Designing a nanobody against a Streptomyces TetR/AcrR family regulator

The target is a TetR/AcrR family transcriptional regulator C-terminal ligand-binding domain-containing protein from Streptomyces.

Target sequence: MDPAEIDTGSLRGDFHAMAVREDDCSMEQDTALMRSLVMAVHNSPELLQEFREWLIEPEMAEINKVLQRAVERGEIRADNPAIEYVLHMMLGAFVARNLIDGLPPTQEFLLSYVNAVVLPALGA

Starting nanobody, numbered sequentially along the chain: EVQLVESGGGTVQPGGSLRLSCEVSGTKVLLIRVGWDRQAPGKQRELVATIYIDGTIEYADSVKGRFAISRDKDKNTVYLEMNNLKPEDTAVYYCDVTHLSILPGRFLRSWGQGTQVTVSS

Co-folded model of the target and the binder:
């Protein structure tokens, strides 16, 4: 895993980096694995605890760093109520794409979603 | 930061056995897809065995019935038991993980440094 911090100098750039992959991994297969994991945790309190501790909390921390830099740059307001829902929006779109449209969450889809939904919700 | 430490390689005679280990840190083996790849000299890297989050296991046809993948959640370690080894199994073996993320741009594959397996004829 690359622990490198996402910091492109702008909120838009940072969120685009979160939504777009450059590696040669199969995004369709990996998104199916994440969807399977998300569904599995609903039926297992022990797995949900691991999922929250080892996946959710670290990713929330990274998003908070991105958002805090954007607040410091004046791109979003510190009291914007959407800040606490950013991960909910990203996970929701990612999981729901296949259910709603019968298609995988491609890079193009996720980038469009960020531009149309996540950034406007943050006032950016 | 996820780190992978492979061990257990070595030299054996045809028909012999080895057990490879992949110790995982920075995440939990139950939250990732883990596999073993190998690369022989002059060949492309190939997937040998995979264990998915739900415990489903897949093997390459060339090793089916001879290799067994497993994981130990208490030691956070993945194993590859290799039996009835053949000269064509000679390769560098890599522990391979898919780091699942809610943020799709952060889906990453990581590999260890590899461990050499040599089956001398």
């Amino acid at each position: 895993m690359d622990p490198a911090e996402i910091d492109t100098g702008s909120l838009r750039g940072d969120f685009h980096a979160m939504a777009v992959r450059e590696d040669d991994c199969s995004m369709e297969q990996d998104t199916a694995l994440m969807r399977s994991l998300v569904m599995a945790v609903h039926n297992s309190p022990e797995l949900l605890q691991e999922f929250r501790e080892w996946l959710i909390e670290p990713e929330m921390a990274e998003i908070n760093k991105v958002l805090q830099r954007a607040v410091e740059r004046g791109e979003i307001r510190a009291d914007n109520p959407a800040i606490e829902y950013v991960l909910h929006m990203m996970l929701g779109a990612f999981v729901a794409r296949n259910l709603i449209d019968g298609l995988p969450p491609t890079q193009e889809f996720l980038l469009s979603y960020v531009n149309a939904v996540v950034l406007p919700a943050l006032g950016a | 930061e996820v780190q992978l430490v492979e061990s257990g390689g070595g030299t054996v005679q045809p028909g012999g056995s080895l057990r490879l280990s992949c110790e995982v840190s920075g995440t939990k083996v139950l939250l990732i897809r883990v596999g073993w790849d190998r690369q022989a000299p002059g060949k492309q890297r190939e997937l040998v065995a995979t264990i998915y989050i739900d415990g489903t296991i897949e093997y390459a046809d060339s090793v089916k019935g001879r290799f067994a993948i497993s994981r130990d959640k208490d030691k956070n370690t993945v194993y590859l038991e290799m039996n009835n080894l053949k000269p064509e199994d000679t390769a560098v073996y890599y522990c391979d993980v898919t780091h699942l993320s809610i943020l799709p741009g952060r889906f990453l594959r990581s590999w260890g440094q590899g461990t050499q397996v040599t089956v001398s004829s």

All structures and effects on binding here are computed, so read them as plausible estimates rather than measurements.

Round 1 changes the binder's Leu31 to Gly, Thr98 to Ser and Gly105 to Leu, with no effect on affinity expected. In CDR3, Leu105 trades a backbone hydrogen bond with target Met18 for contact with Met90, Leu91 and Phe94, and Ser98 meets target Leu33. In CDR1, Gly31 lets go of target Leu37, Glu50, Phe51 and Trp54. The pose shifts, and the hydrophobic gains and losses may cancel. The starting sequence remains the working design.

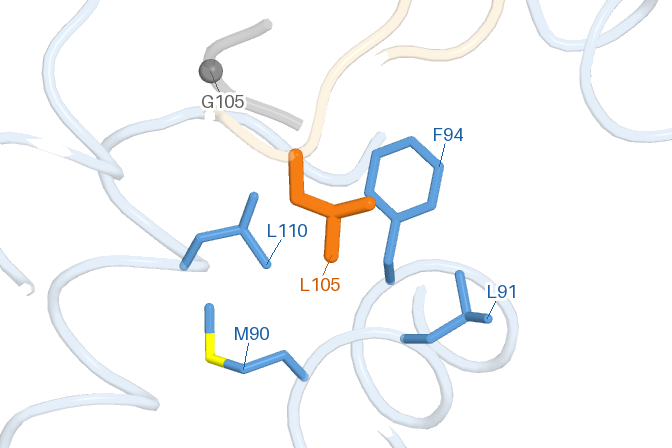
Gly105 to Leu near target Met90, Leu91, Phe94 and Leu110, with the old binder laid onto the new pose (old side chain gray, new orange, target blue). Only one of the repeated predictions is pictured each time, with dashes for its possible hydrogen bonds; some don't hold up in repeat predictions, and the text doesn't count them.

Round 2 tries Ser101 to Asn and Pro104 to Phe in CDR3, and predicted affinity falls relative to the working design. Asn101 loses serine's hydrogen bond to target Glu59, while position 104 leaves target Met27, Phe94 and Leu110 for Met18 and Ala19. The binder also shifts, and either change could be responsible.

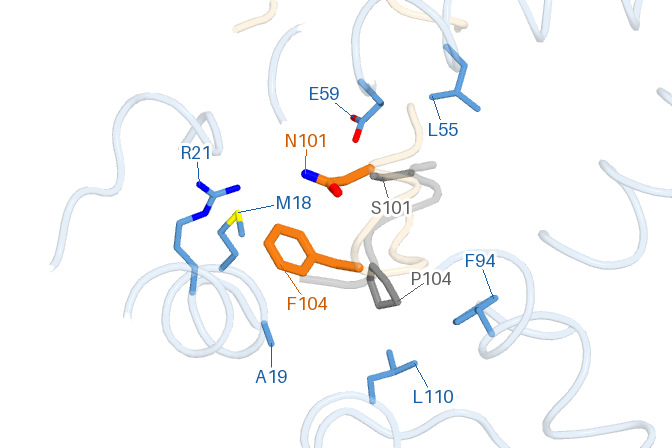
Ser101 to Asn and Pro104 to Phe, with target Met18, Ala19, Glu59 and Phe94.

Round 3 puts Leu100 to Gly, Pro104 to Gly and Arg106 to Asp on the binder: modelled binding is sharply down. These residues had touched target Leu33 and Met34, the Phe94 patch, and Ile6, respectively. The variant cannot be placed reliably, perhaps because the glycines remove hydrophobic surface and loosen CDR3.

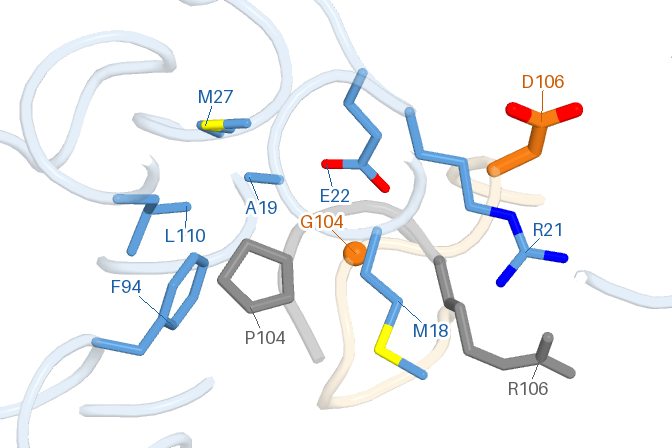
Pro104 to Gly and Arg106 to Asp, with target Arg21, Met27, Phe94 and Leu110.

In round 4, the prediction is that Thr27 to Ser, Arg33 to Leu and Phe107 to Tyr would make binding much weaker. No dependable complex emerges. Binder Thr27 had only grazed target Trp54, and Arg33 had rested on target Leu33. Phe107 had nestled among target Arg21, Asp30, Thr31 and Phe94, where an added hydroxyl might fit poorly, though this round cannot isolate that.

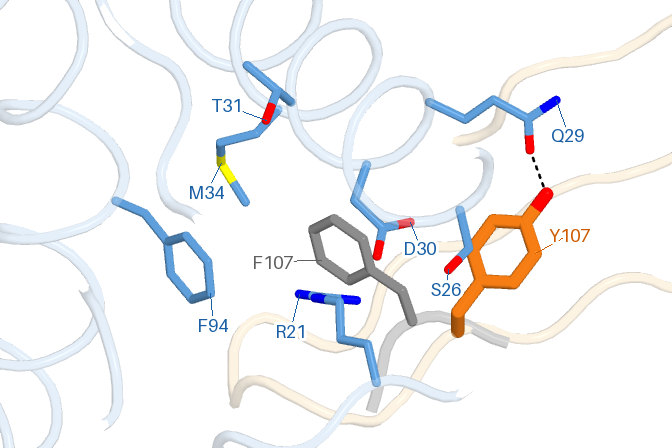
Phe107 to Tyr among target Arg21, Asp30, Thr31 and Phe94.

In round 5, incorporating Gly26 to Leu, Thr98 to Glu and Ser101 to Pro is expected to reduce affinity greatly. The binder's placement becomes uncertain, so any explanation is tentative. Proline cannot donate serine's hydrogen bond to target Glu59, and Glu98 may bring a repelling charge near target Asp30.

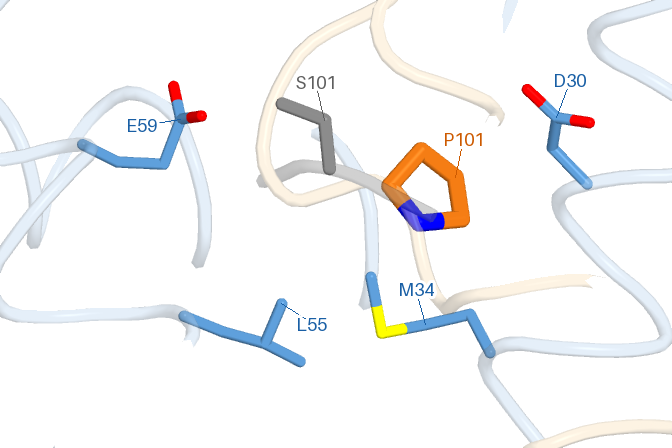
Ser101 to Pro, with target Asp30, Met34, Leu55 and Glu59.

Were the binder to take on round 6's Leu31 to Tyr, Ile53 to Trp and Phe107 to His, the computed result would be a loss of binding. In CDR2, Trp53 keeps target Leu37 and adds Ala40, Leu47 and a hydrogen bond to Ser36. However, Tyr31 finds no stable partner, and the more polar His107 loses target Thr31 and Phe94. Those losses may outweigh the gain.

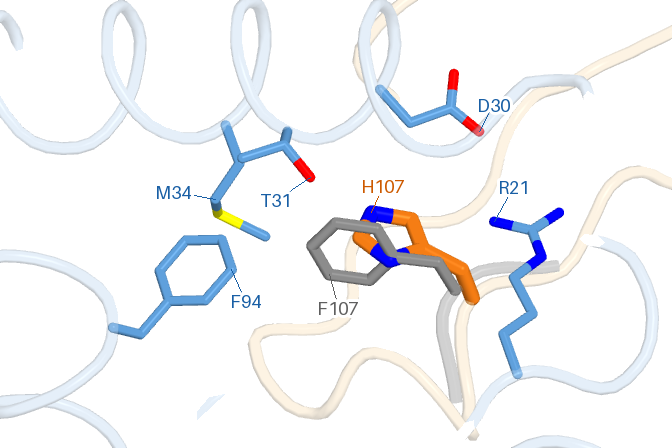
Phe107 to His beside target Arg21, Asp30, Thr31 and Phe94.

Round 7 changes Gly26 to Tyr and Ile53 to Met, and the predicted effect on affinity is detrimental. Tyr26, in CDR1, makes no lasting contact, and position 53 moves from target Leu37 to Leu47. As the pose shifts, binder Leu30 takes over target Glu50 and Phe51 from Leu31. These exchanges do not clearly explain the drop.

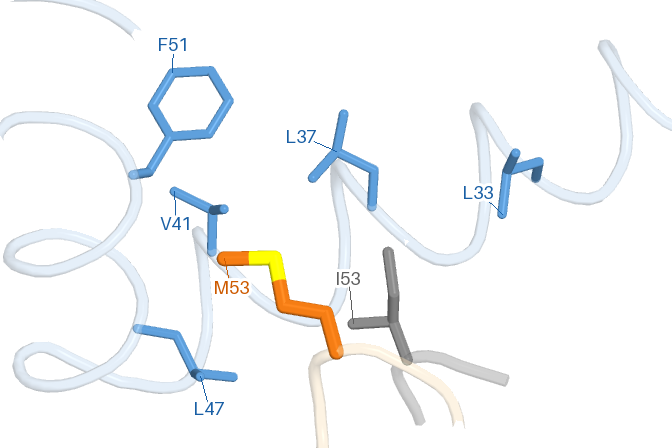
Ile53 to Met near target Leu33, Leu37 and Leu47.

For round 8's variant, Gly105 to Met with Arg106 to Phe, computed affinity stays level. Met105 keeps the backbone bond to target Met18 and adds Met90, Leu91, Phe94 and Leu110, while position 106 leaves target Ile6 for a surface including Ala19, Val20 and Arg21. The binder moves and loses Ser101's bond to target Glu59, possibly offsetting the extra packing. Neither change is kept.

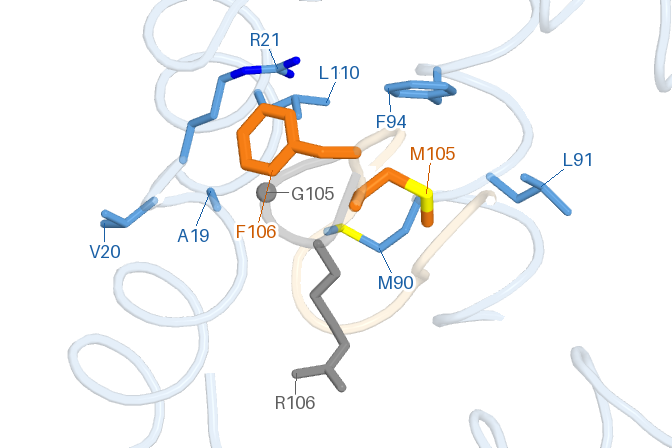
Gly105 to Met and Arg106 to Phe near target Val20, Arg21, Met90 and Phe94, with the old binder laid onto the new pose.

Round 9 puts Ser101 to Arg, Leu108 to Trp and Ser110 to Tyr into CDR3: predicted binding is flat. Arg101 forms salt bridges with target Asp2 and Glu59, Trp108 adds target Pro3 to Met1 and Asp2, and Tyr110 has no settled contact. Meanwhile, binder Pro104 loses target Phe94 and Gly105 loses its backbone bond, so this may be an even trade. The working design is unchanged.

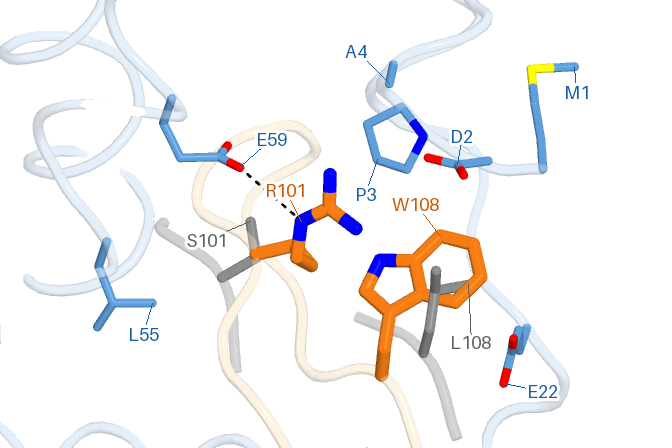
Ser101 to Arg and Leu108 to Trp, with target Met1, Asp2, Pro3 and Glu59.

On the round 10 prediction, Arg33 to Ala would make binding no different. This CDR1 arginine lay against target Leu33, which alanine only brushes in a shifted pose. The long, charged side chain seems dispensable, but the change is not adopted in this round.

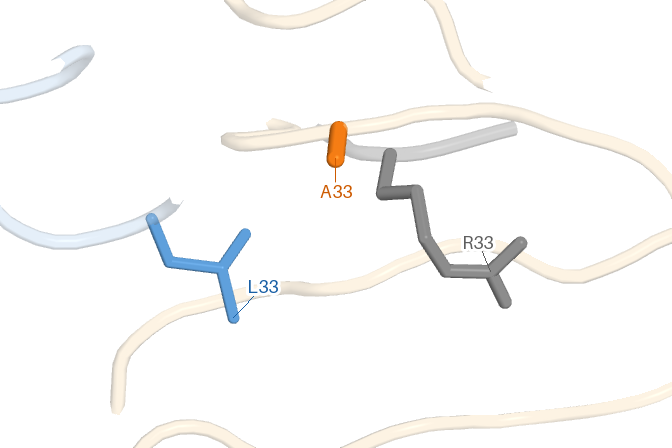
Binder Arg33 to Ala beside target Leu33.

In round 11, incorporating Arg33 to Ala and Pro104 to Leu is predicted to boost affinity greatly. Where proline touched target Met27, Phe94 and Leu110, Leu104 lies against Pro3 and Met18 in a shifted pose, and its backbone hydrogen-bonds to target Arg21. Since Ala33 alone was neutral, the gain points to Leu104, at least alongside Ala33. Leucine may let the loop settle differently while keeping it hydrophobic. Removing proline is evidently no guarantee, given the variants carrying Phe or Gly here. Both changes enter the working design.

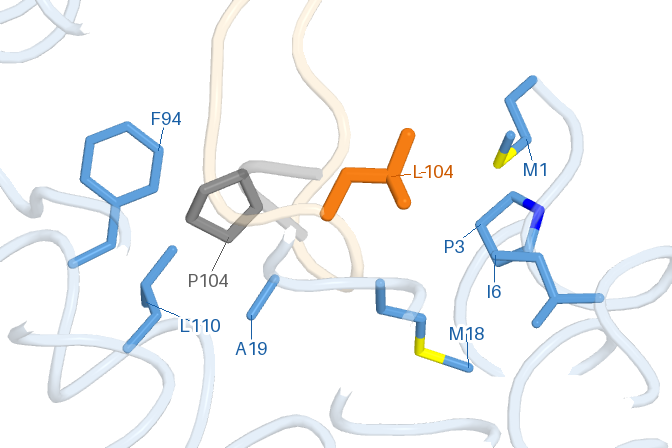
Pro104 to Leu, with target Pro3, Met18, Phe94 and Leu110.

Were this design to take on round 12's Thr98 to Ser, His99 to Arg and Gly105 to Ala, the expected result would be an improvement in binding. Ala105 keeps glycine's backbone bond to target Arg21 and adds contact with Phe94 and Leu110. Before and after, position 98 only skims target Leu33 and position 99 has no stable partner. Binder Leu31 also regains target Glu50 and Phe51. A methyl group on a hydrophobic patch is a tempting explanation, but the credit belongs to the set, and all three are carried forward.

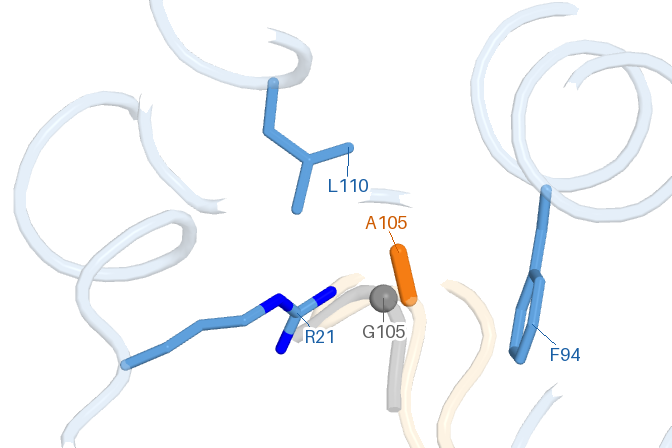
Gly105 to Ala beside target Arg21, Phe94 and Leu110.

Round 13 changes Ser101 to Ala, and no effect on affinity is expected. In the current working design, serine only grazes target Pro3 and Glu59, and alanine still grazes Glu59. With its original hydrogen bond already gone, the hydroxyl probably contributes little. Ser101 stays.

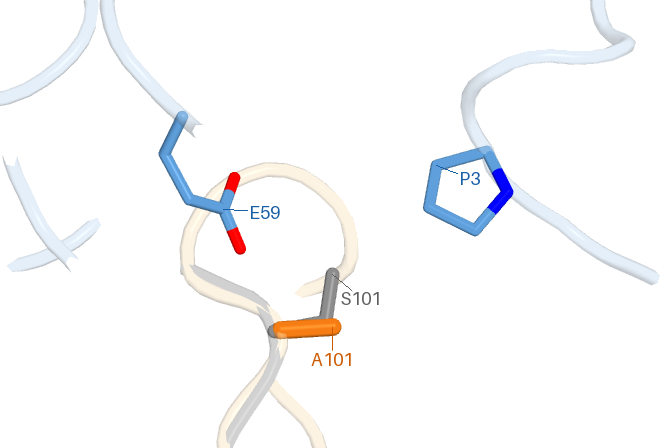
Ser101 to Ala near target Pro3 and Glu59.

For round 14's variant, Leu103 to Lys with Arg106 to Asp, modelled affinity falls. Lys103 gains salt bridges to target Glu59 and Glu62 but gives up leucine's contacts with Ile63 and Leu87. Asp106 escapes the like charge of target Arg21, only to approach Asp30 and lose a hydrogen bond to Val20's backbone. The new charge pairs may not repay the lost packing and the cost of shedding water.

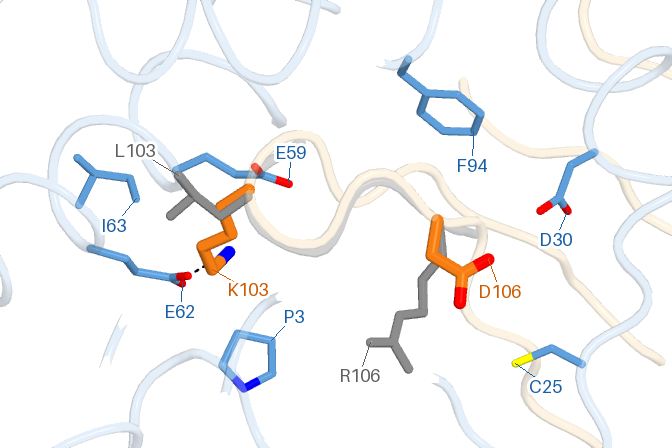
Leu103 to Lys and Arg106 to Asp, with target Asp30, Glu59, Glu62 and Ile63.

Round 15 puts Leu104 to Tyr and Ala105 to Trp on the binder: computed binding is flat against the working design. Tyr104 retains target Pro3 and Met18 but loses its backbone bond to Arg21. Trp105 extends to target Met18, Ala19, Met90 and Val114, while binder Leu103 slips off target Leu87. There seems to be room for large rings but no net reward, and neither is kept.

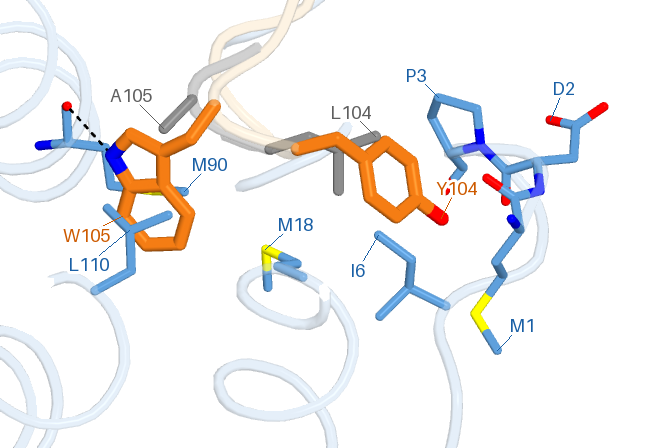
Leu104 to Tyr and Ala105 to Trp, with target Pro3, Met18, Met90 and Leu110.

On the round 16 prediction, Tyr52 to Met would make binding stronger. The CDR2 tyrosine rested only on target Leu33, whereas methionine reaches Ala32, Leu33 and Ser36. A flexible side chain probably follows this helix surface better than a rigid ring. Made alone, Met52 earns the credit and joins the working design.

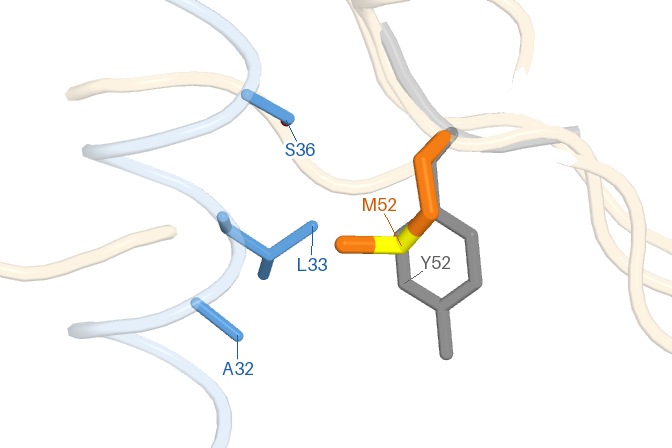
Tyr52 to Met against target Ala32, Leu33 and Ser36.

In round 17, incorporating Asp54 to His is not expected to alter affinity. This CDR2 aspartate touches target Ser36, while histidine hydrogen-bonds to it and also reaches Met39 and Ala40. The contacts do not explain why that brings no gain. Asp54 stays.

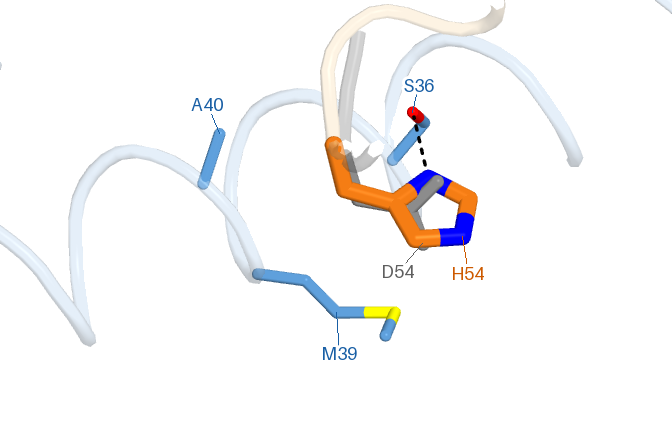
Asp54 to His beside target Ser36, Met39 and Ala40.

Were the binder to take on round 18's Asp54 to Gly, Leu100 to Arg and Phe107 to His, the predicted result would be a large loss of binding. No trustworthy pose is found. Leu100 had sat among target Met34, Leu37, Phe51, Leu55 and Phe94, with binder Phe107 sharing Met34 and Phe94. Charge and polarity probably suit this greasy cluster badly, though Gly54 may contribute too.

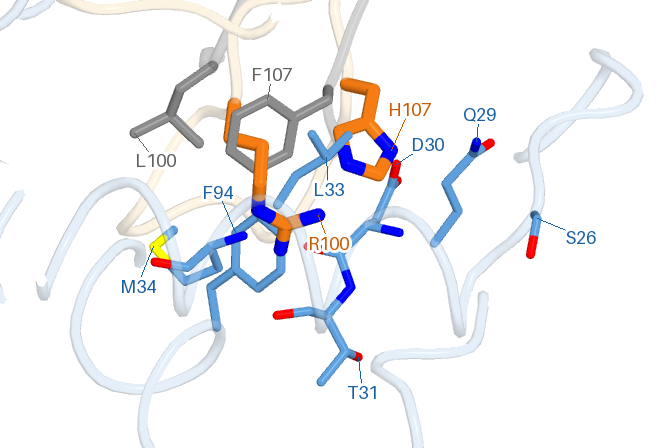
Leu100 to Arg and Phe107 to His near target Asp30, Leu33, Met34 and Phe94, with the variant laid onto the earlier design's pose.

The best design overall comes from round 16 and carries Arg33 to Ala, Tyr52 to Met, Thr98 to Ser, His99 to Arg, Pro104 to Leu and Gly105 to Ala. It is predicted to bind far better than the start, with a confidently modelled interface.

Final sequence: EVQLVESGGGTVQPGGSLRLSCEVSGTKVLLIAVGWDRQAPGKQRELVATIMIDGTIEYADSVKGRFAISRDKDKNTVYLEMNNLKPEDTAVYYCDVSRLSILLARFLRSWGQGTQVTVSS

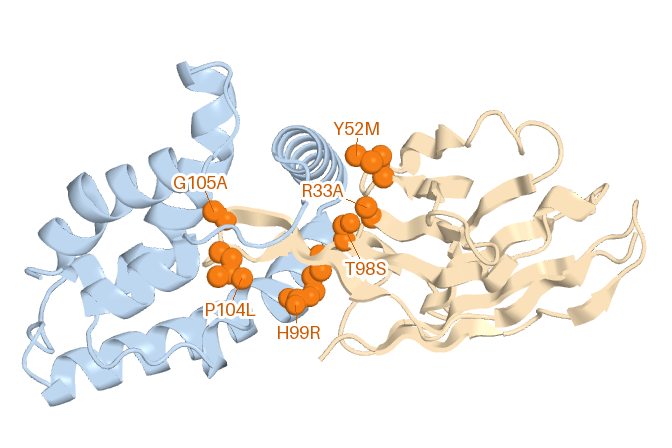
The whole final complex, with the target pale blue, the binder pale orange and side chains that differ from the start as orange spheres.

Against this target, the predictions favor a hydrophobic CDR3 held by backbone hydrogen bonds. The binder's Leu100, Ile102, Leu103 and Phe107 cover a surface that includes target Met34, Leu55, Ile63, Leu87 and Phe94, while the loop's backbone bonds to target Glu59, Arg21 and Asp30. Leucine at binder position 104 has the strongest support. Alanine suffices at 105, where variants with larger side chains brought no net gain.

Around that core, the predictions favor a flexible methionine at binder position 52 and keeping Leu31 and Ile53, which meet target Phe51 and Leu37, respectively. Binder Lys73 and Arg109 add salt bridges to target Glu46 and Asp30, and binder positions 33 and 101 tolerate alanine.

The warnings come from combined changes, so they are less certain. They argue against glycine at binder positions 100 and 104, charge at 100 or 103, aspartate at 106, proline at 101 and more polar rings at 107. Added contacts alone often fail to improve predicted binding, so check what a new side chain displaces as well as what it touches.